Scientist: The target is a TIGR02646 family protein from Myxococcota: MIHVAPQPEPADFDARVRQKGQEDLQGTDELRPHWRHCSLQLWAAYRGVCAYSCLYIPRGTGALTVDHLLPKSKQRALAYEWSNYRLACSRMNARKNAFEDVLDPFEVQDGWFALDLSTLQVTPGAGLPAQVQQRVQDTIDRLDLNDDEFITARTAYYDSYRDGDLAFRHLRKHFPFLAKELVRQGLVQP

The starting nanobody, numbered sequentially rather than by an antibody scheme, is: QVQLQESGGGLVQPGGSLRLSCAASGFLLNLYSIYWVRQAPEKGLEWVSVIRSGGLITYYADSVKGRFTVSRDNAKNTLYLQMNSLKPEDAAQYYCAKADGTRSSDDYGVRGQGTQVTVSS

The predicted pose of the binder on its target:
């Protein structure tokens, strides 16, 4: 994971999502998924990159979702707030579920997560305060960021880049974590 | 050991103000979402507010919005709840709670013993 800069709420978000959710918030019934009305706006605002895996989510073949950072099962009132939304692929959203031990991508700082270029494993960064390192490790564990599927996906990007099949500018758009790690590790000039 | 301790409760007249404190030990407040919740007699826990990790974003229940303000002092590892224009319905035991890995919607994670707020004429 890398820092994700918060993007402004869309001008039509009140009409598209918030106001439609007001009836549901007044009752005790299951909340209707009005947040799906802004899913493509969220995707565009964050350039299609999953906040958690840092991998591009293709619109045609990907499984883009709206993740509630503070889960709607714990914080019903926040289910229709743009500032509580993160762009996520369906797998990351399903793993995060109602858990709150995942770091907020808006509050991750440079150097908190590192990518081991020999194994393509995500690790805590070097020299972190112990309490920050624990939060990073909890996030890696909860999201299973080093499962075989994600290691395979990261390896495919890195191998294609090294083989000359992908430009560095493509990595900056579609796997920005790898692009930043290549620069930090001195393999690419800024 | 993770611990939270609430203080600053007391008796206040309607329209009055109180400032609650939540002192944390064993963890850094700014790395977690921290809740203020309250419990009136014979009622369940009611969500009051949440400040997200990093402290830039705070949410409030509609019943307290505009009257209550959360703030944080990272140097003291302490969270505050400034309560203004207090109403009789605000009388409750107030808790701060640290979010954890639990999935229960009724748990709010680790909390302290609470501090009592009483509003009466």
């Amino acid at each position: 994971m890398i820092h994700v800069a918060p993007q402004p709420e869309p001008a039509d978000f009140d009409a598209r999502v918030r106001q439609k959710g007001q009836e549901d918030l007044q009752g005790t019934d299951e909340l209707r998924p009005h947040w799906r009305h802004c899913s493509l706006q969220l995707w565009a605002a964050y350039r299609g990159v999953c906040a958690y895996s840092c991998l591009y989510i293709p619109r045609g073949t990907g499984a883009l979702t709206v993740d509630h950072l503070l889960p709607k099962s714990k914080q019903r009132a926040l289910a229709y707030e743009w500032s509580n939304y993160r762009l996520a692929c369906s797998r990351m959203n399903a793993r995060k579920n109602a858990f709150e031990d995942v770091l907020d991508p808006f509050e991750v700082q440079d150097g908190w997560f590192a990518l081991d270029l020999s194994t393509l494993q995500v690790t805590p960064g070097a020299g972190l305060p112990a309490q920050v390192q624990q939060r990073v490790q909890d996030t890696i564990d909860r999201l299973d960021l080093n499962d075989d599927e994600f290691i395979t996906a990261r390896t495919a990007y890195y191998d294609s880049y090294r083989d000359g099949d992908l430009a560095f500018r493509h990595l900056r758009k579609h796997f920005p974590f790898l692009a930043k790690e290549l620069v930090r590790q001195g393999l690419v000039q800024p | 050991q993770v611990q939270l301790q609430e203080s600053g409760g007391g008796l206040v007249q309607p329209g009055g103000s109180l400032r609650l404190s939540c002192a944390a030990s064993g963890f850094l407040l700014n790395l977690y979402s921290i809740y203020w919740v309250r419990q009136a007699p014979e009622k369940g826990l009611e969500w009051v507010s949440v400040i997200r990790s990093g402290g830039l974003i705070t949410y409030y229940a509609d019943s307290v919005k505009g009257r209550f303000t959360v703030s944080r002092d990272n140097a003291k590892n302490t969270l505050y709840l400034q309560m203004n224009s207090l109403k009789p319905e605000d009388a409750a035991q107030y808790y701060c709670a640290k979010a954890d890995g639990t999935r229960s919607s009724d748990d709010y994670g680790v909390r302290g013993q609470g501090t009592q707020v009483t509003v009466s004429s």

How does it sit?

Colleague: It has no reliable placement on the target. All structures and outcomes here are computed, and none is measured.

Scientist: Could you tell me whether the nanobody replacements Arg52Ser in CDR2 and Thr102Gly in CDR3 improve affinity?

Colleague: Yes, predicted affinity improves, and this mutant becomes the baseline. Ser52 makes no consistent contact, and Gly102 only grazes target Phe99 and Glu100. Smaller residues may let the loops approach, but neither replacement can be credited alone.

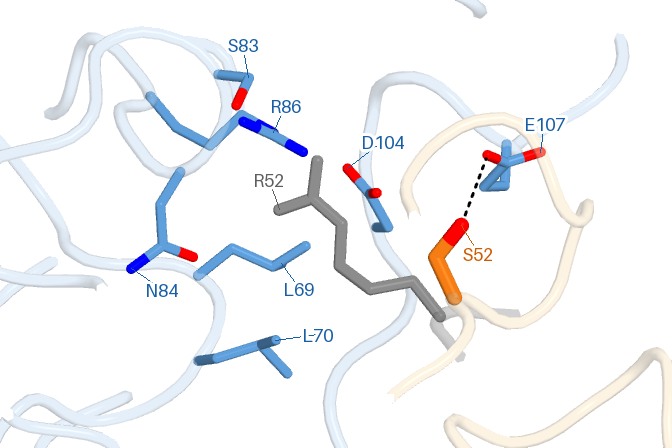
Arg52Ser, with the old side chain gray, the new one orange, and target residues including Leu69, Leu70 and Glu107 blue. Dashes in these pictures mark polar contacts in a single prediction; the description keeps to bonds found in a majority of the models.

Scientist: CDR3's Arg103 rests against target Ala98 and Phe99. Which binds more strongly, Arg103Tyr or the baseline?

Colleague: The baseline, by prediction. Tyrosine keeps both contacts and adds target Asn97, so the contacts don't explain the decline. Arginine's charge or flexibility may matter.

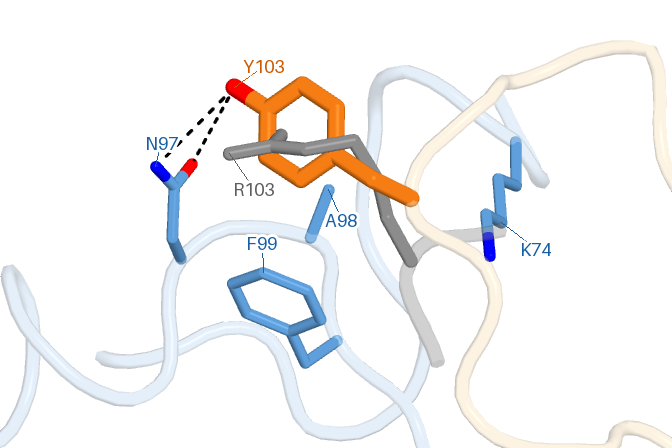
Arg103Tyr beside target Asn97, Ala98 and Phe99.

Scientist: CDR1's Leu31 nestles against target Gln131, Val132 and Arg135, its backbone hydrogen-bonding to that arginine. Would you expect Leu31Tyr to help engagement?

Colleague: No, I'd expect it to hinder engagement greatly. The mutant has no dependable placement, perhaps because the ring is too bulky for this helical patch.

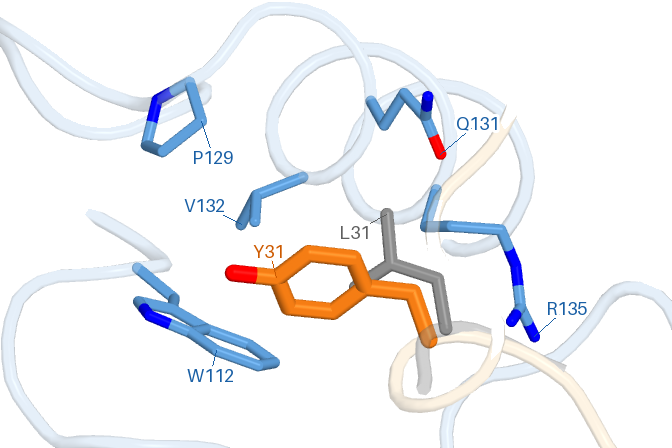
Leu31Tyr with target Trp112, Gln131, Val132 and Arg135.

Scientist: So Leu31 stays on that helix, while CDR2's Gly54 skims target Glu107. How do Leu31Ile and Gly54Asp together alter recognition?

Colleague: Predicted recognition worsens sharply, leaving no convincing arrangement. Isoleucine's branch near the backbone could fit poorly, or aspartate could repel Glu107.

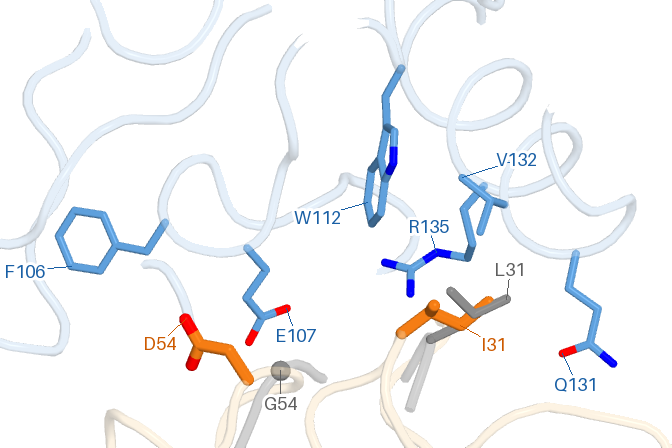
Leu31Ile and Gly54Asp with target Glu107, Val132 and Arg135.

Scientist: CDR3's Gly101 brushes target Asp101 and Arg142. By your best estimate, does Gly101Asn strengthen, weaken or preserve binding?

Colleague: It roughly preserves it, by this estimate, so glycine stays. Asparagine only brushes the target's Asp101, apparently adding little.

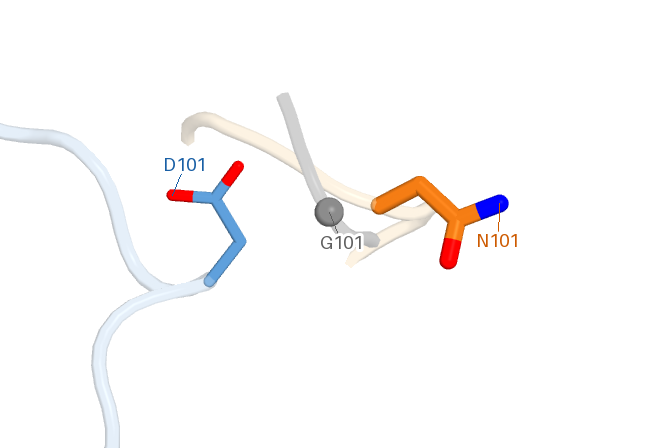
Gly101Asn near the target's Asp101.

Scientist: CDR2's Leu56 lies against target Glu107. With Leu56Arg, is binding increased, decreased or unchanged?

Colleague: Increased, in the prediction, making this the new baseline. Arg56 meets target Pro6, Phe106 and Glu107, forming a salt bridge with the glutamate. That charge pairing, unavailable to leucine, probably helps. Elsewhere, binder Ile57 gains contact with target Leu78 and Asn84, and binder Tyr59 with target Ala77. Binder Trp47 and Tyr59 lose hydrogen bonds to target Gln75 and Ser83, respectively.

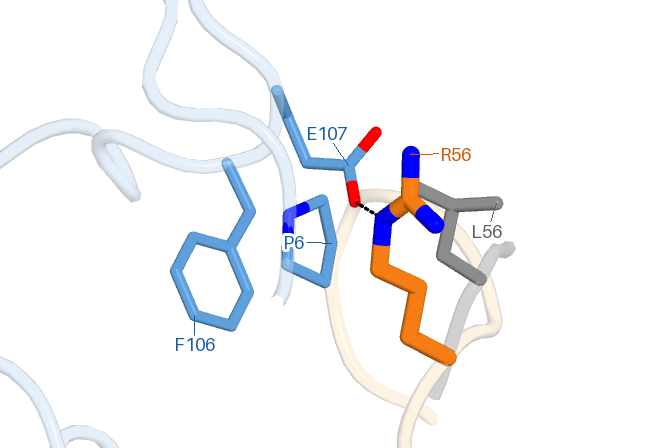
Leu56Arg with target Pro6, Phe106 and Glu107.

Scientist: In CDR1, Gly26 just reaches target Gln131, and Tyr32 leans on target Arg135. Do Gly26Glu and Tyr32Trp improve affinity?

Colleague: No, predicted affinity is about steady, and neither is kept. Glu26 remains peripheral, while Trp32 touches target Asp101 as well as Arg135. Binder Tyr35 and Tyr108 lose contact with target Lys74, possibly offsetting that gain.

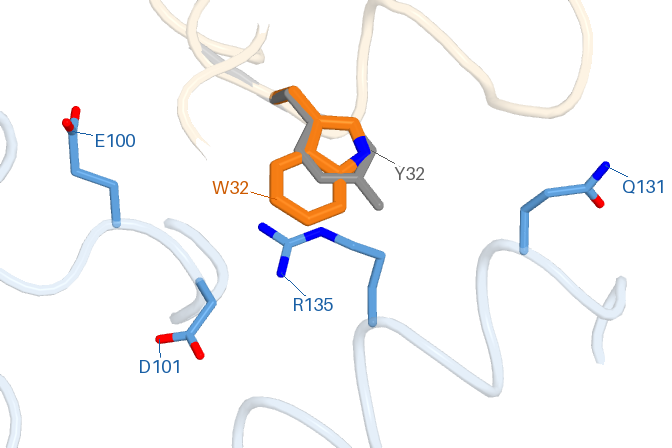
Tyr32Trp with target Asp101 and Arg135.

Scientist: Binder Ser52 now lightly touches target Leu69. How does Ser52Ala rank against the baseline?

Colleague: The baseline is predicted to bind more strongly. Alanine has no lasting contact, and binder Tyr35 comes away from target Lys74. Serine's hydroxyl may help shape the loop, though the contacts don't establish that.

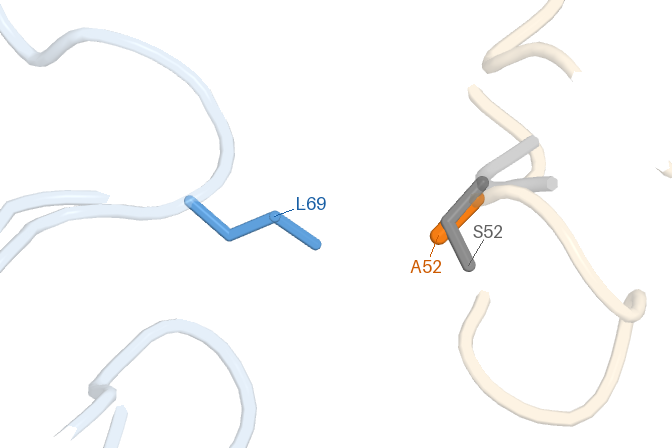
Ser52Ala near target Leu69.

Scientist: Binder Leu31 now meets target Trp112 as well as the helix, and CDR2's Tyr59 covers target Ala77 and Leu78. Should Leu31Glu with Tyr59Leu help engagement?

Colleague: No, they are expected to hinder it. The nanobody sits differently, with Leu59 against target Val132 and Arg135, and Glu31 lacking a stable partner. A charged side chain may be unwelcome in leucine's partly nonpolar niche, though either replacement could drive the shift.

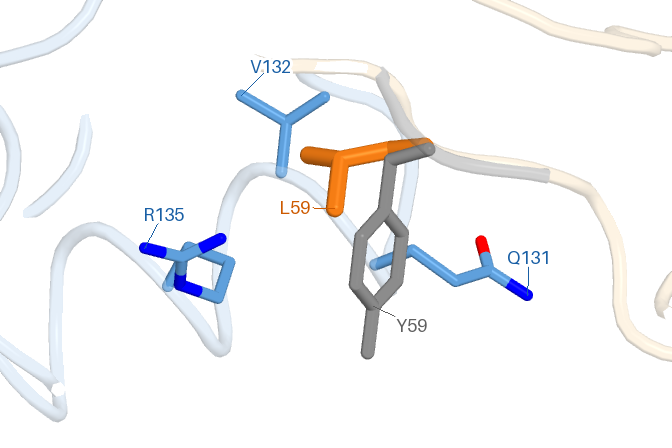
Tyr59Leu with target Gln131, Val132 and Arg135, the earlier binder overlaid on the mutant's pose.

Scientist: Binder Arg103 currently hydrogen-bonds to target Asn97 and rests on Phe99. Would you estimate that Arg103Lys strengthens, weakens or preserves binding?

Colleague: Modelled binding is about preserved, and arginine stays. Lysine lies along target Ala98 and Phe99 without the hydrogen bond. Given tyrosine's result, a flexible, positive side chain seems more important than that bond.

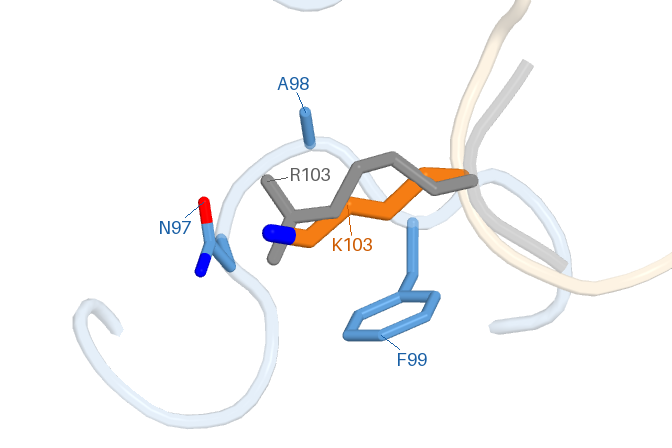
Arg103Lys with target Asn97, Ala98 and Phe99.

Scientist: Binder Leu31 and Tyr32 both contact target Arg135. How would you classify binding with Leu31Ala and Tyr32Trp?

Colleague: Greatly decreased, as computed, with no trustworthy placement. Trp32 is tolerated alongside Glu26, so suspicion falls on alanine, probably too short to fill leucine's space.

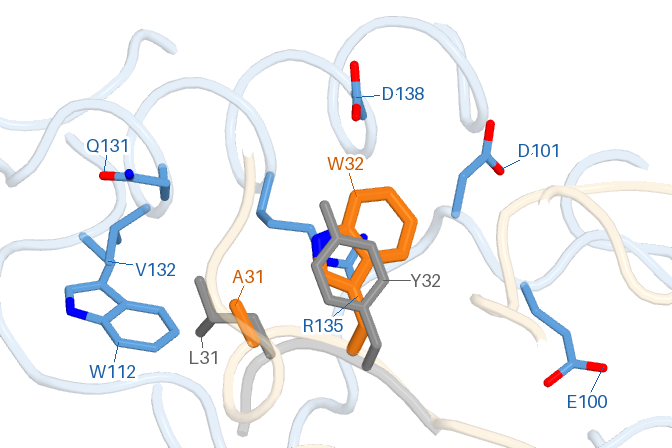
Leu31Ala and Tyr32Trp with target Asp101, Trp112, Val132 and Arg135.

Scientist: Binder Gly54 skims target Glu107, while binder Arg103 meets target Asn97 and Phe99. Do Gly54Glu and Arg103Ser improve affinity?

Colleague: No, predicted affinity drops steeply, and no clear pose emerges. Glutamate might repel Glu107, while serine lacks arginine's reach and charge. Their effects can't be separated.

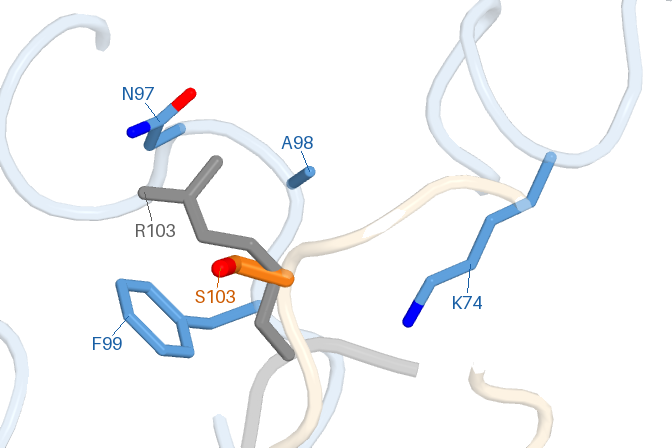
Arg103Ser with target Asn97, Ala98 and Phe99.

Scientist: Binder Tyr59 sits on target Ala77 and Leu78, and CDR3's Ala99 on target Glu100. Which binds more strongly, Tyr59Asn with Ala99Pro, or the baseline?

Colleague: The mutant appears stronger in the prediction and becomes the baseline. Asn59 keeps the Leu78 contact and hydrogen-bonds to target Gln75, while Pro99 stays against Glu100. The new bond could help, as could proline stiffening the loop.

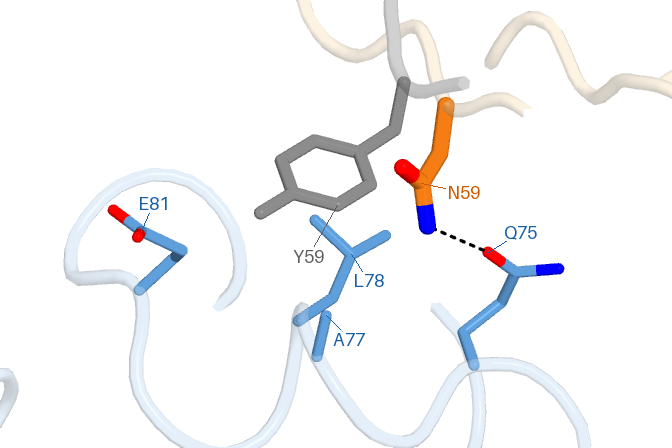
Tyr59Asn with target Gln75, Ala77 and Leu78.

Scientist: Binder Asn59 has that bond to Gln75, and CDR3's Ser104 grazes target Lys74. Would you expect Asn59Tyr with Ser104Asp to help?

Colleague: No, they are predicted to hinder engagement. Tyr59 returns to target Ala77 and Leu78 without the bond. Asp104 merely grazes Lys74, although binder Gly102 gains a backbone hydrogen bond to that lysine. This suggests Asn59 is useful, but the aspartate could also be responsible.

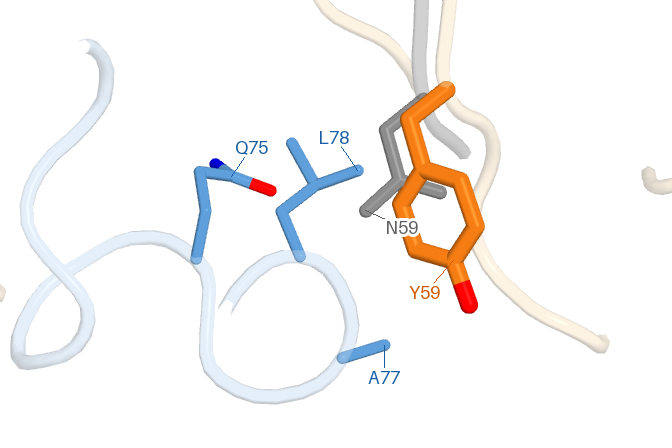
Asn59Tyr with target Gln75, Ala77 and Leu78.

Scientist: Binder Leu31 occupies its patch by target Trp112, and CDR2's Val50 contacts target Leu70 and Gln75. How do Leu31Tyr and Val50Thr alter recognition?

Colleague: Modelled recognition worsens greatly, and placement becomes uncertain. Leu31Tyr does that alone in an earlier baseline, so this says little about the more polar threonine.

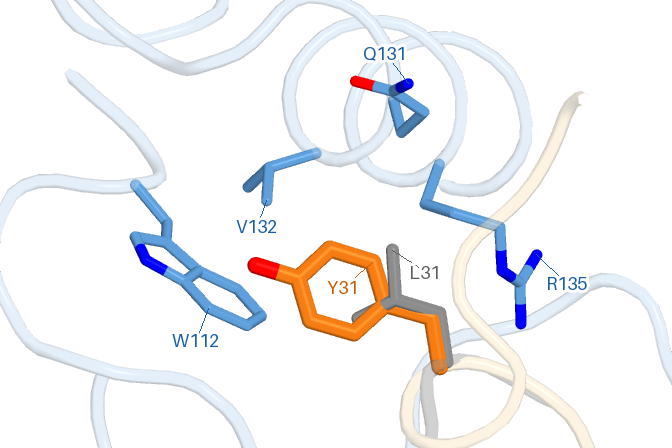
Leu31Tyr overlaid on the baseline's pose, with target Trp112, Gln131, Val132 and Arg135.

Scientist: CDR1's Tyr35 presses against target Glu100 and hydrogen-bonds to it, while binder Gly102 brushes target Phe99. What is your estimate for Tyr35Val with Gly102Asp?

Colleague: They greatly weaken predicted binding. Val35 only skims target Gln75, and Asp102 hardly reaches Phe99. Binder Ile57 loses target Leu70, and binder Asn59 loses its bond to Gln75. Removing tyrosine's ring and hydroxyl is a plausible cause, as is adding negative charge near an acidic loop.

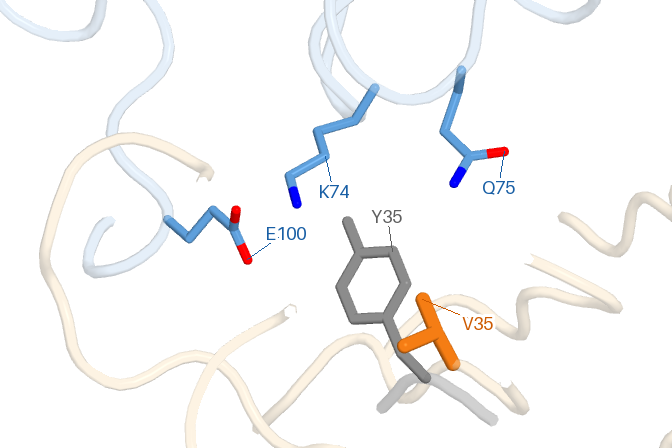
Tyr35Val with target Lys74, Gln75 and Glu100.

Scientist: Which design is best overall?

Colleague: The one carrying Arg52Ser, Leu56Arg, Tyr59Asn, Ala99Pro and Thr102Gly. It is predicted to be far better than the start, with a confidently modelled interface. Its sequence is: QVQLQESGGGLVQPGGSLRLSCAASGFLLNLYSIYWVRQAPEKGLEWVSVISSGGRITNYADSVKGRFTVSRDNAKNTLYLQMNSLKPEDAAQYYCAKPDGGRSSDDYGVRGQGTQVTVSS

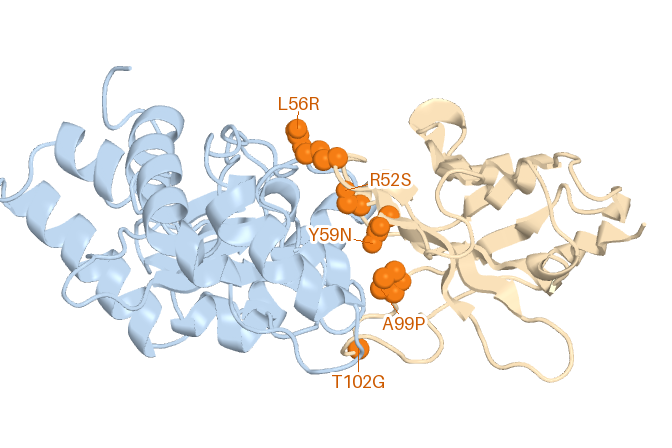
The whole final complex, with the target pale blue, the binder pale orange and side chains that differ from the start as orange spheres.

Scientist: What does this target want from a binder?

Colleague: The predictions favor a medium-sized nonpolar side chain, leucine, at binder position 31, against target Trp112, Gln131, Val132 and Arg135, flanked by binder Leu28 and Tyr32. They favor arginine at 56 to pair with target Glu107, and arginine or lysine at 103 along target Ala98 and Phe99.

The favored design also offers hydrogen bonds from Tyr35 and Asn59 to target Glu100 and Gln75. Its nonpolar Trp47, Val50 and Ile57 cover the target surface around Leu70, Gln75 and Leu78. Serine is preferred to alanine at binder position 52, while the support for Tyr35, Asn59, Pro99 and Gly102 comes from paired replacements.

The predictions argue against tyrosine at binder positions 31 and 103. Less directly, they discourage isoleucine, alanine or glutamate at 31, and acidic residues at 54 or 102, near the target's own negative charges.